Engineer: An arginine flanked by valines and acidic side chains marks the site on our target, an NYN domain-containing protein. The binder is a 64-residue minibinder.

Target sequence: MLAVPALPVLCIDGAARTSVESWSRRAGRLRMGAGGAGIMVRVERCAAGRLKDAYPVGAHDVEVVLETDQDTETASGLLRTLVRAVRAADPRCRRVVYAVAEGDQGAAERAASAGFRHVVDVDLADRQLSLLVHEPDWVTGTDADLDHVPGT

Starting binder: RELIRRRYRFPAEDDRGRTHSATMYREYYEDDNEVIGFTYEPDPGADRRVRKAFLRRVRRLFFN

A model of the two together, with the target as the first chain:
Amino acid sequence: MLAVPALPVLCIDGAARTSVESWSRRAGRLRMGAGGAGIMVRVERCAAGRLKDAYPVGAHDVEVVLETDQDTETASGLLRTLVRAVRAADPRCRRVVYAVAEGDQGAAERAASAGFRHVVDVDLADRQLSLLVHEPDWVTGTDADLDHVPGT
Amino acid sequence: RELIRRRYRFPAEDDRGRTHSATMYREYYEDDNEVIGFTYEPDPGADRRVRKAFLRRVRRLFFN
């Protein structure tokens, strides 16, 4: 029941400089440059972290967290870079998840700009979360987009 | 053994700007995750096309 794949080492290349602050089988922290001191990012297997009871997590699902306040453009760029790096390191990862407190529109906007979709709100025992999920184009391209369902 | 009933809400906005949501409850035992029940409550104002789109999202997220 607990055969959660190890969190692979990410290979981040692109416009922003990166450094690994810590890395384990379950979670990692990266500092990604966006000017100044950079942005602290956490990456974690959903099945090994706080989202393990939020929905029927896939063994390869990954959560990403931006731990520093950022403007939408900067956050969106970093999220897109992280998604690409995660998928390159683990091609079996179909869902990259960005969970925010329900009602946090700023955080939701940052993820939406990076191609995450607001999929579901879930009530946990002690909090309410909005899950925004990035899925591969081959998953979303064959499905009607629930974000824009025709009204007629 | 403990029975968990988790509530999920699925938001959507149609192409006319109207907001729709659907609610799902999933019941399962905490110790082995045996699913006992699934209840789906559509938005009363959602037509068949909107409801079908919600069900595809539910299937993709929860049964895939």
């Amino acid at each position: 029941m607990l055969a959660v794949p190890a969190l692979p080492v990410l290979c981040i290349d692109g416009a922003a400089r990166t450094s690994v602050e810590s890395w384990s089988r379950r979670a990692g922290r990266l500092r990604m440059g966006a000017g100044g001191a950079g942005i602290m990012v956490r990456v974690e297997r959903c099945a090994a972290g706080r989202l393990k009871d939020a929905y029927p997590v896939g063994a390869h699902d990954v959560e990403v967290v931006l731990e520093t306040d950022q403007d939408t453009e900067t956050a969106s760029g970093l999220l897109r870079t992280l998604v690409r790096a995660v998928r390159a390191a683990d091609p079996r990862c179909r869902r990259v998840v960005y969970a925010v407190a329900e009602g946090d529109q700023g955080a939701a906007e940052r993820a939406a700009s990076a191609g995450f979709r607001h999929v579901v709100d879930v009530d946990l025992a002690d909090r309410q979360l909005s899950l925004l999920v990035h899925e591969p184009d081959w998953v979303t391209g064959t499905d009607a987009d629930l974000d824009h369902v025709p009204g007629t | 053994r403990e029975l968990i009933r988790r509530r999920y809400r699925f938001p959507a906005e149609d192409d006319r700007g109207r907001t729709h949501s659907a609610t799902m409850y999933r019941e399962y035992y905490e110790d082995d995750n045996e699913v006992i029940g699934f209840t789906y409550e559509p938005d009363p104002g959602a037509d068949r096309r909107v409801r079908k789109a919600f069900l595809r999202r539910v299937r993709r997220l929860f049964f895939n």

How do they meet?

Analyst: Every structure and outcome here is computed, so each verdict reflects a model's assessment of the interface and not a laboratory measurement. The binder's first strand pairs with the target strand at D121 and D123, while its helix lies across target Y55, V119, V120, D143 and L146. Each mutant is built on and compared with the reference, the best design so far.

Engineer: Binder R9, in the first strand, forms salt bridges with target E102 and D123 and a backbone hydrogen bond with D121. What does R9E do?

Analyst: It is predicted to be tolerated, and the reference stays. Glutamate puts a negative charge near target E102 and D121 but keeps the backbone bond, suggesting that strand pairing matters more here than charge.

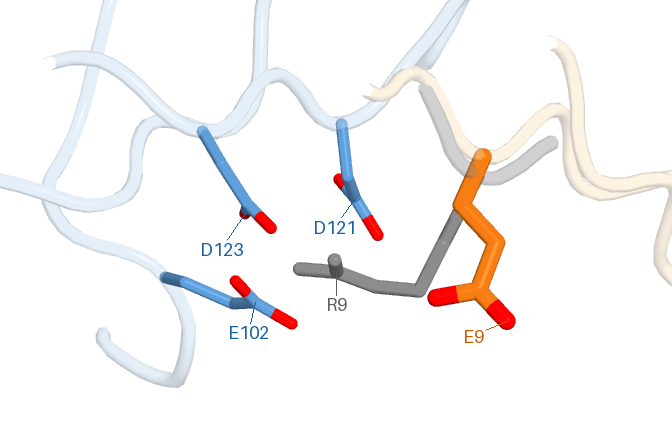
R9E beside target E102, D121 and D123, with the old side chain gray, the new one orange and target residues blue. Throughout, dashed lines are the polar contacts of just the one model drawn; the text follows the consensus of the predictions, so the two can differ.

Engineer: And R7H? On the same strand, R7 holds target D123 through both a backbone hydrogen bond and a salt bridge.

Analyst: The mutant scores level with the reference and is not kept. Histidine gives up the salt bridge and retains the backbone bond, which may be the more useful part.

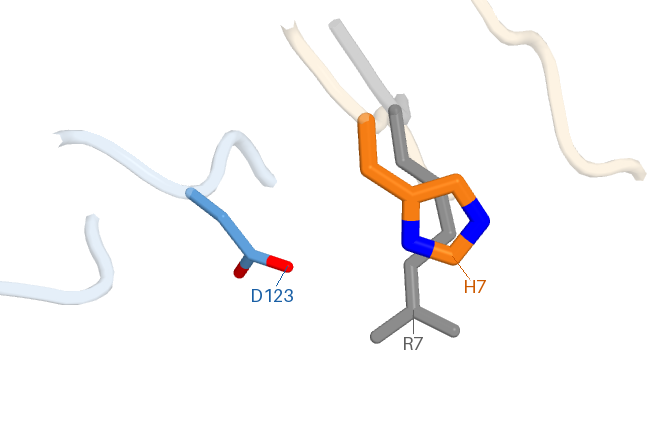
R7H beside target D123.

Engineer: F10Y+F62Y adds a hydroxyl to each of two rings. Strand residue F10 rests on target V120, and helix residue F62 on target Y55 and P56.

Analyst: That is a large predicted loss. The mutant has no reliable modelled placement, so its contacts cannot be read. Burying a hydroxyl against a nonpolar surface may be costly, but neither mutation can be singled out.

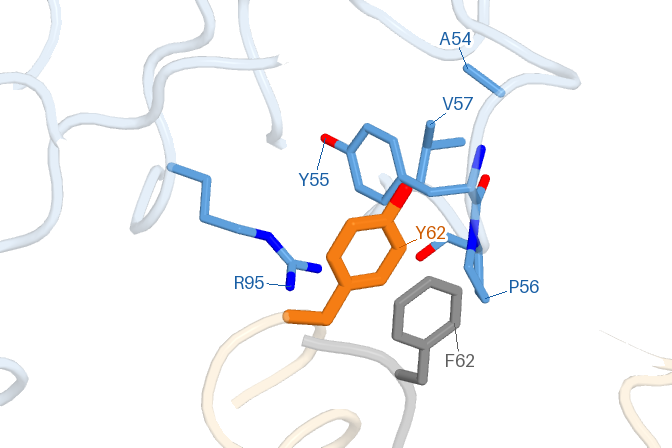
F62Y laid onto the earlier design's pose, near target Y55, P56 and R95.

Engineer: What about A53K, in the helix, where the binder's alanine lies against target L146?

Analyst: It is predicted to be advantageous and becomes the reference. The lysine only grazes target D147 in this model, so the contacts leave the gain unexplained.

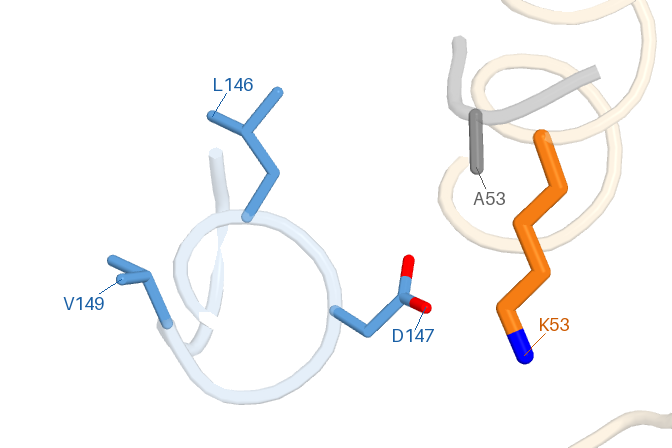
A53K near target L146, D147 and V149.

Engineer: In that reference, binder R57, a helical turn along, sits close to target R117. How does R57D fare?

Analyst: It scores far above the reference and is carried forward with A53K. Aspartate forms a salt bridge with target R117 and lies against V119. Turning repulsion between arginines into attraction is the likely reason.

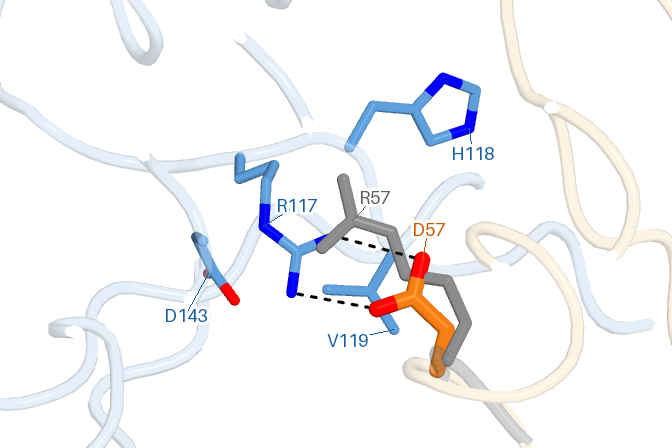
R57D among target R117, H118, V119 and D143.

Engineer: Binder K53 now leans on target L146, and D57 has those contacts with R117 and V119. What happens with K53F+D57V?

Analyst: The pair is predicted to diminish binding sharply. Phenylalanine spreads over target L146, H148, V149 and P150, and valine also meets L146, but the bridge to R117 is gone. The added nonpolar contact probably cannot replace it, although either mutation could contribute.

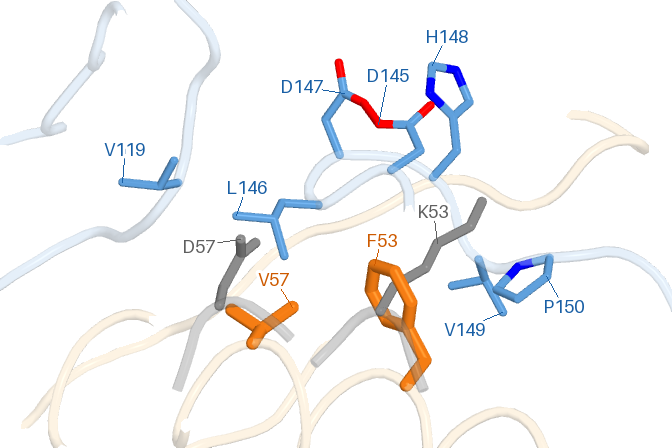
K53F+D57V near target V119, L146, H148, V149 and P150.

Engineer: Take D57F alone, replacing the same aspartate beside target R117 and V119.

Analyst: The predicted effect is negative. The ring lies against both target residues but cannot form a salt bridge. With aspartate scoring above both arginine and phenylalanine, this position seems to favor negative charge over bulk.

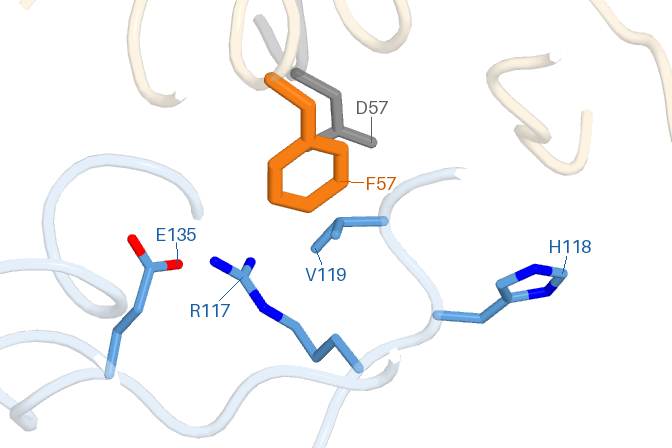
D57F near target R117, H118, V119 and E135.

Engineer: How about R7F+R60H? Binder R7 pairs with target D123. In the helix, R60 bridges target E135 and D143, rests on V139 near R117, and bonds through its backbone to R95.

Analyst: This mutant scores far below the reference. F7 only skims the target strand and loses the backbone pairing. H60 keeps the R95 bond but reaches E135 and D143 with hydrogen bonds in place of salt bridges. Either weakening could account for the result.

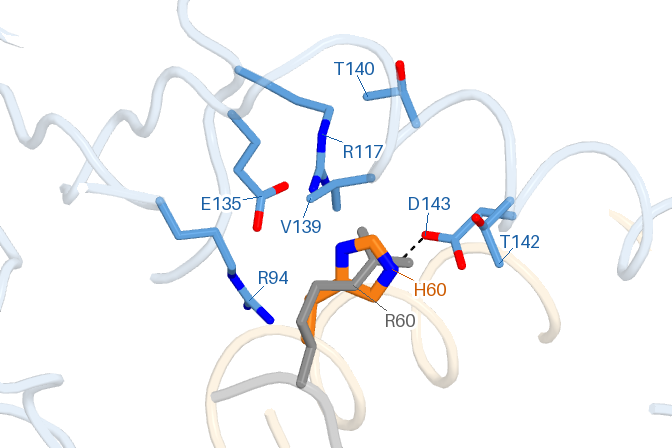
R60H near target R117, E135, V139 and D143.

Engineer: R49V changes a helix residue that just brushes target L146, V149, P150 and T152. Does it matter?

Analyst: The prediction is essentially unchanged, so R49 stays. Valine makes no consistent contact, and the arginine's glancing ones apparently add little.

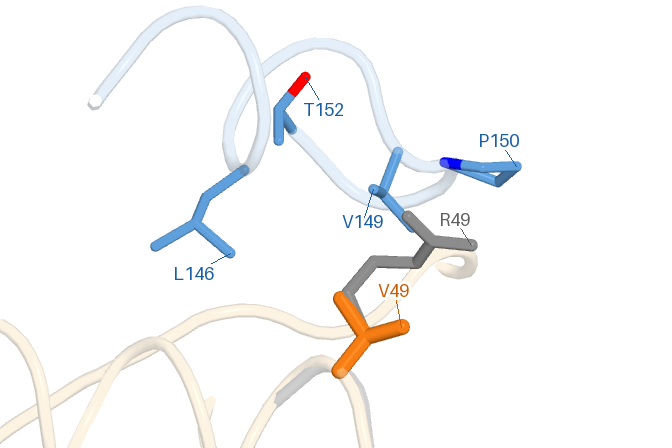
R49V near target L146, V149, P150 and T152.

Engineer: And H20Y+S21Y, in the binder's second strand? Neither original residue has a lasting contact with the target.

Analyst: The pair is predicted to be tolerated, without displacing the reference. Y20 stays clear and Y21 makes only marginal contact with target D121, which fits a neutral result.

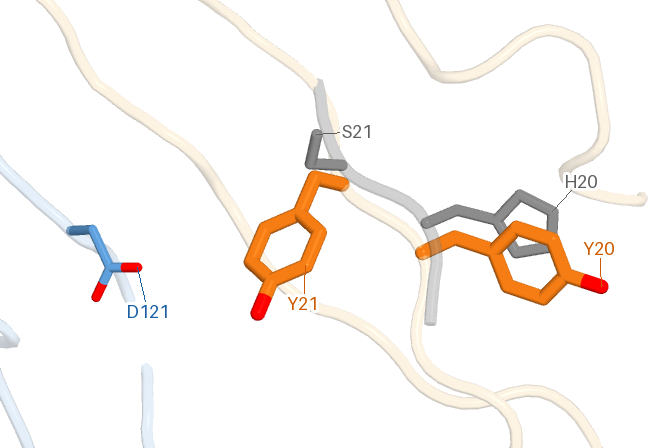
H20Y+S21Y with target D121.

Engineer: R60D reverses the charge of the helix arginine that lies near target R117 and bridges E135 and D143. What follows?

Analyst: It is predicted to be severely damaging. The backbone bond to target R95 survives, but the salt bridges and V139 contact vanish and the binder shifts. Despite nearby R117, this position appears to answer mainly to the acidic residues, which suit a long, positive side chain.

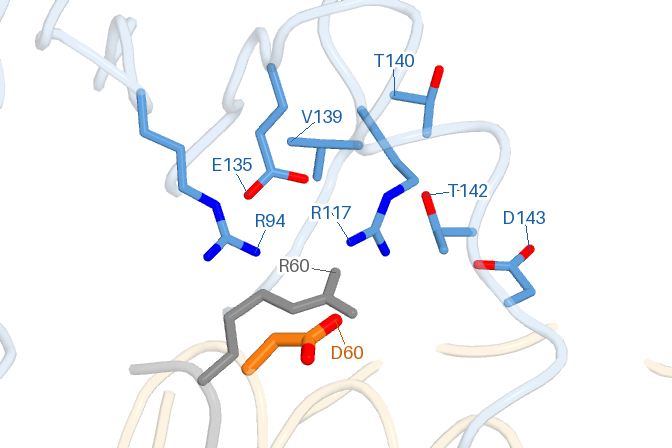
R60D near target R117, E135, V139 and D143.

Engineer: Back on the first strand, what does R9N do to an arginine that bridges target E102 and D123 and pairs with D121?

Analyst: Its predicted effect is neutral, and it is not adopted. Asparagine keeps the backbone pairing and adds a hydrogen bond to target D121. Again the salt bridges look dispensable.

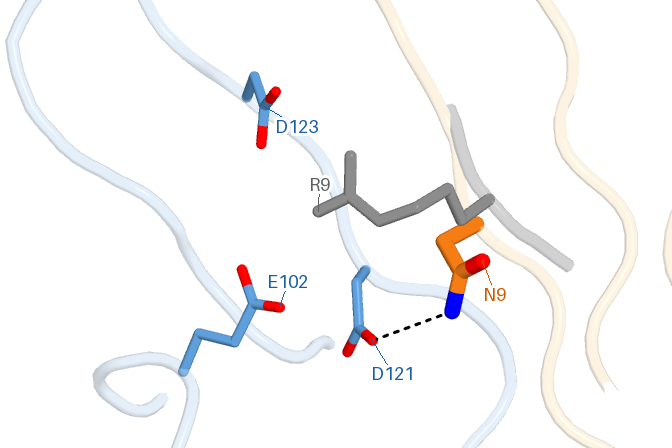
R9N beside target E102, D121 and D123.

Engineer: Consider Y28R+D57P. Binder Y28, in the second strand, hydrogen-bonds to the backbone of target D53, while binder D57 engages target R117 and V119.

Analyst: The predicted loss is large. R28 gains a salt bridge with target D53, and proline still touches V119, but the R117 bridge disappears. Proline also lacks the amide hydrogen a helix uses, so it is a plausible culprit, though Y28R is not tested separately.

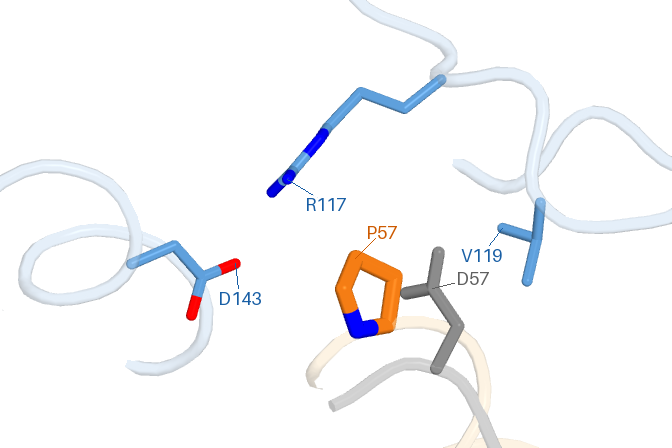
D57P near target R117, V119 and D143.

Engineer: R9T puts a short, branched residue where arginine reaches target E102, D121 and D123. How does it compare?

Analyst: It scores about the same, leaving the reference in place. Threonine retains just the backbone bond to target D121. Glutamate and asparagine preserve that bond too, probably explaining why all are tolerated.

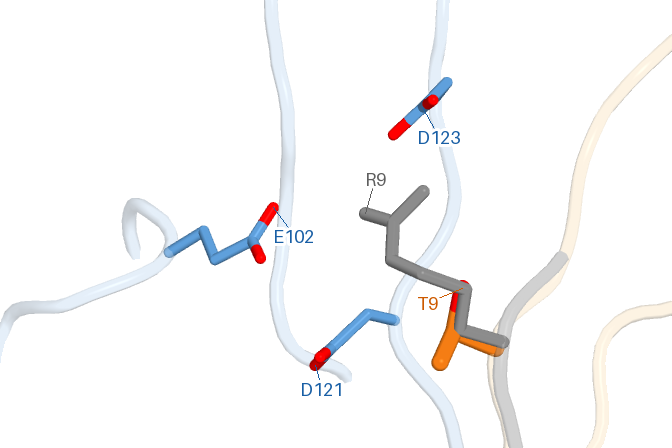
R9T beside target E102, D121 and D123.

Engineer: In the reference, first-strand R6 hydrogen-bonds to the backbone of target D53 and lies along L124. What of R6L?

Analyst: The predicted effect is strongly negative. Leucine makes only faint contact with target D53 and D123. It is shorter and its side chain cannot donate a hydrogen bond, so lost reach and polarity are likely causes.

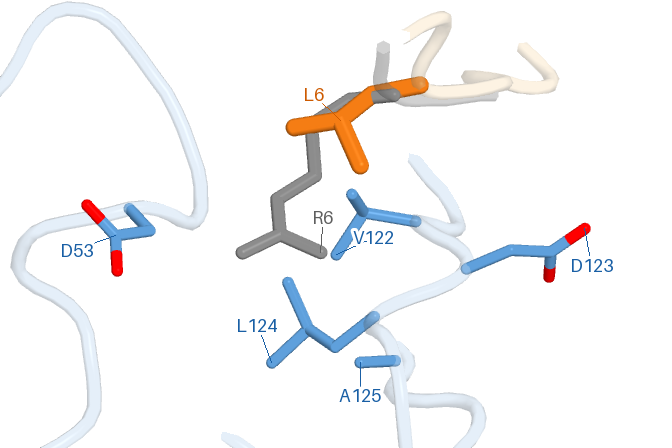
R6L near target D53, V122, D123 and L124.

Engineer: Nearby, binder Y8 covers target A54, V120 and V122 and hydrogen-bonds to the A54 backbone. What does Y8V give?

Analyst: It is predicted to diminish binding greatly. Valine reaches only target V120, and binder R6 loses its hold on target D53 and L124. Tyrosine seems to suit this spot because its ring covers the valines while its hydroxyl can reach the adjacent loop.

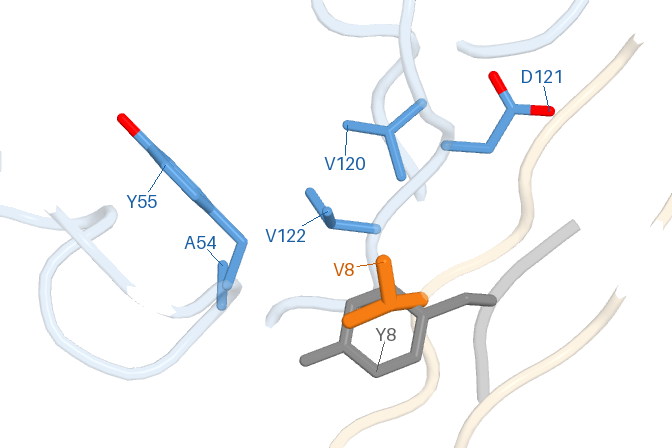
Y8V near target A54, Y55, V120 and V122.

Engineer: And R6K, replacing the arginine that contacts target D53 and L124?

Analyst: Lysine is predicted to be tolerated, though the reference keeps R6. It preserves the bond to the target D53 backbone and settles against V122. Set beside leucine, this suggests a preference for a long, positive hydrogen-bond donor.

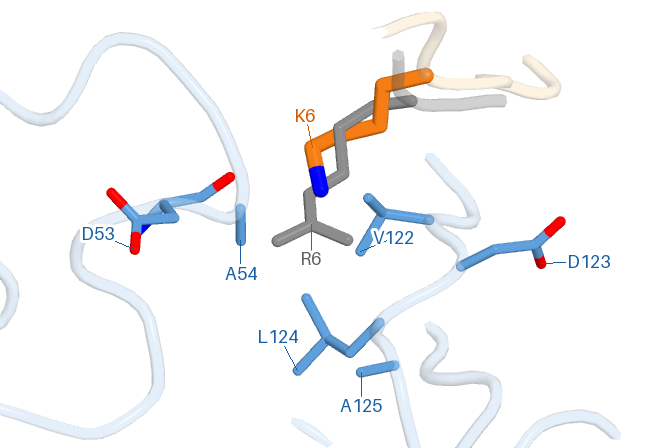
R6K near target D53, V122, D123 and L124.

Engineer: S21Y+F38Y alters the binder's second and third strands, at positions with no persistent target contact. What is the verdict?

Analyst: It is a predicted gain, and the mutant becomes the reference. Y21 merely grazes target D121 and Y38 has no stable partner on the target, so the contacts offer no explanation. S21Y is neutral alongside H20Y, but neither mutation here is tried alone, so the credit stays with the pair.

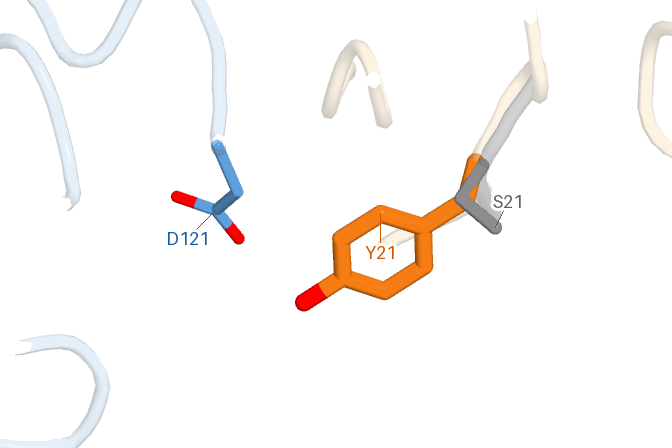
S21Y beside target D121.

Engineer: What about R56Q+F62W in the helix? Binder R56 bridges target D143 and lies on L146, close to R117. Binder F62 rests on target P56.

Analyst: The mutant scores far below the reference. Glutamine keeps the L146 contact but loses D143, tryptophan still meets target P56, and binder R60 slips off V139. The missing salt bridge or the larger ring could be responsible.

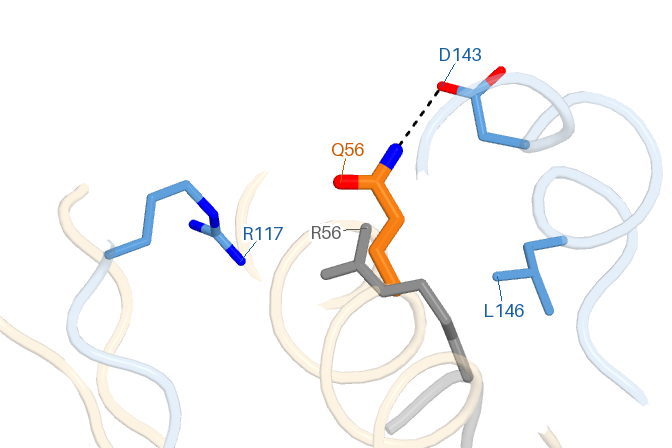
R56Q near target R117, D143 and L146.

Engineer: Which design is best overall?

Analyst: The one carrying S21Y+F38Y+A53K+R57D. It scores far above the start, and its interface is predicted with confidence.

Final binder: RELIRRRYRFPAEDDRGRTHYATMYREYYEDDNEVIGYTYEPDPGADRRVRKKFLRDVRRLFFN

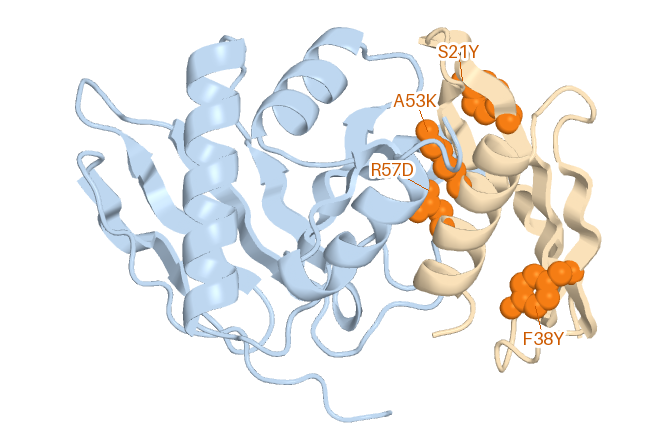
The whole final complex, with the target pale blue, the binder pale orange and side chains that differ from the start as orange spheres.

Engineer: So what does this target want from a binder?

Analyst: The predictions favor a strand whose backbone pairs with target D123 and D121 through binder positions 7 and 9. Position 9 accepts varied polar side chains, and position 7 tolerates histidine. Their neighbors are more demanding: arginine or lysine at 6, and tyrosine at 8 to span target A54, V120 and V122. Leucine at 6 and valine at 8 are best avoided.

On the helix, they favor charges matched to the local surface: aspartate at 57 facing target R117, and arginine at 60 facing E135 and D143. The opposite charge at either position scores far lower, and no mutant with a nonpolar residue at 57 matches aspartate. Binder K53 and the Y21 and Y38 pair are also favored, for unclear reasons.

With less certainty, since the evidence comes from paired mutations, they favor keeping binder R56 against target D143, F10 on target V120 and F62 on target P56, and avoiding more polar or bulkier rings in place of those phenylalanines.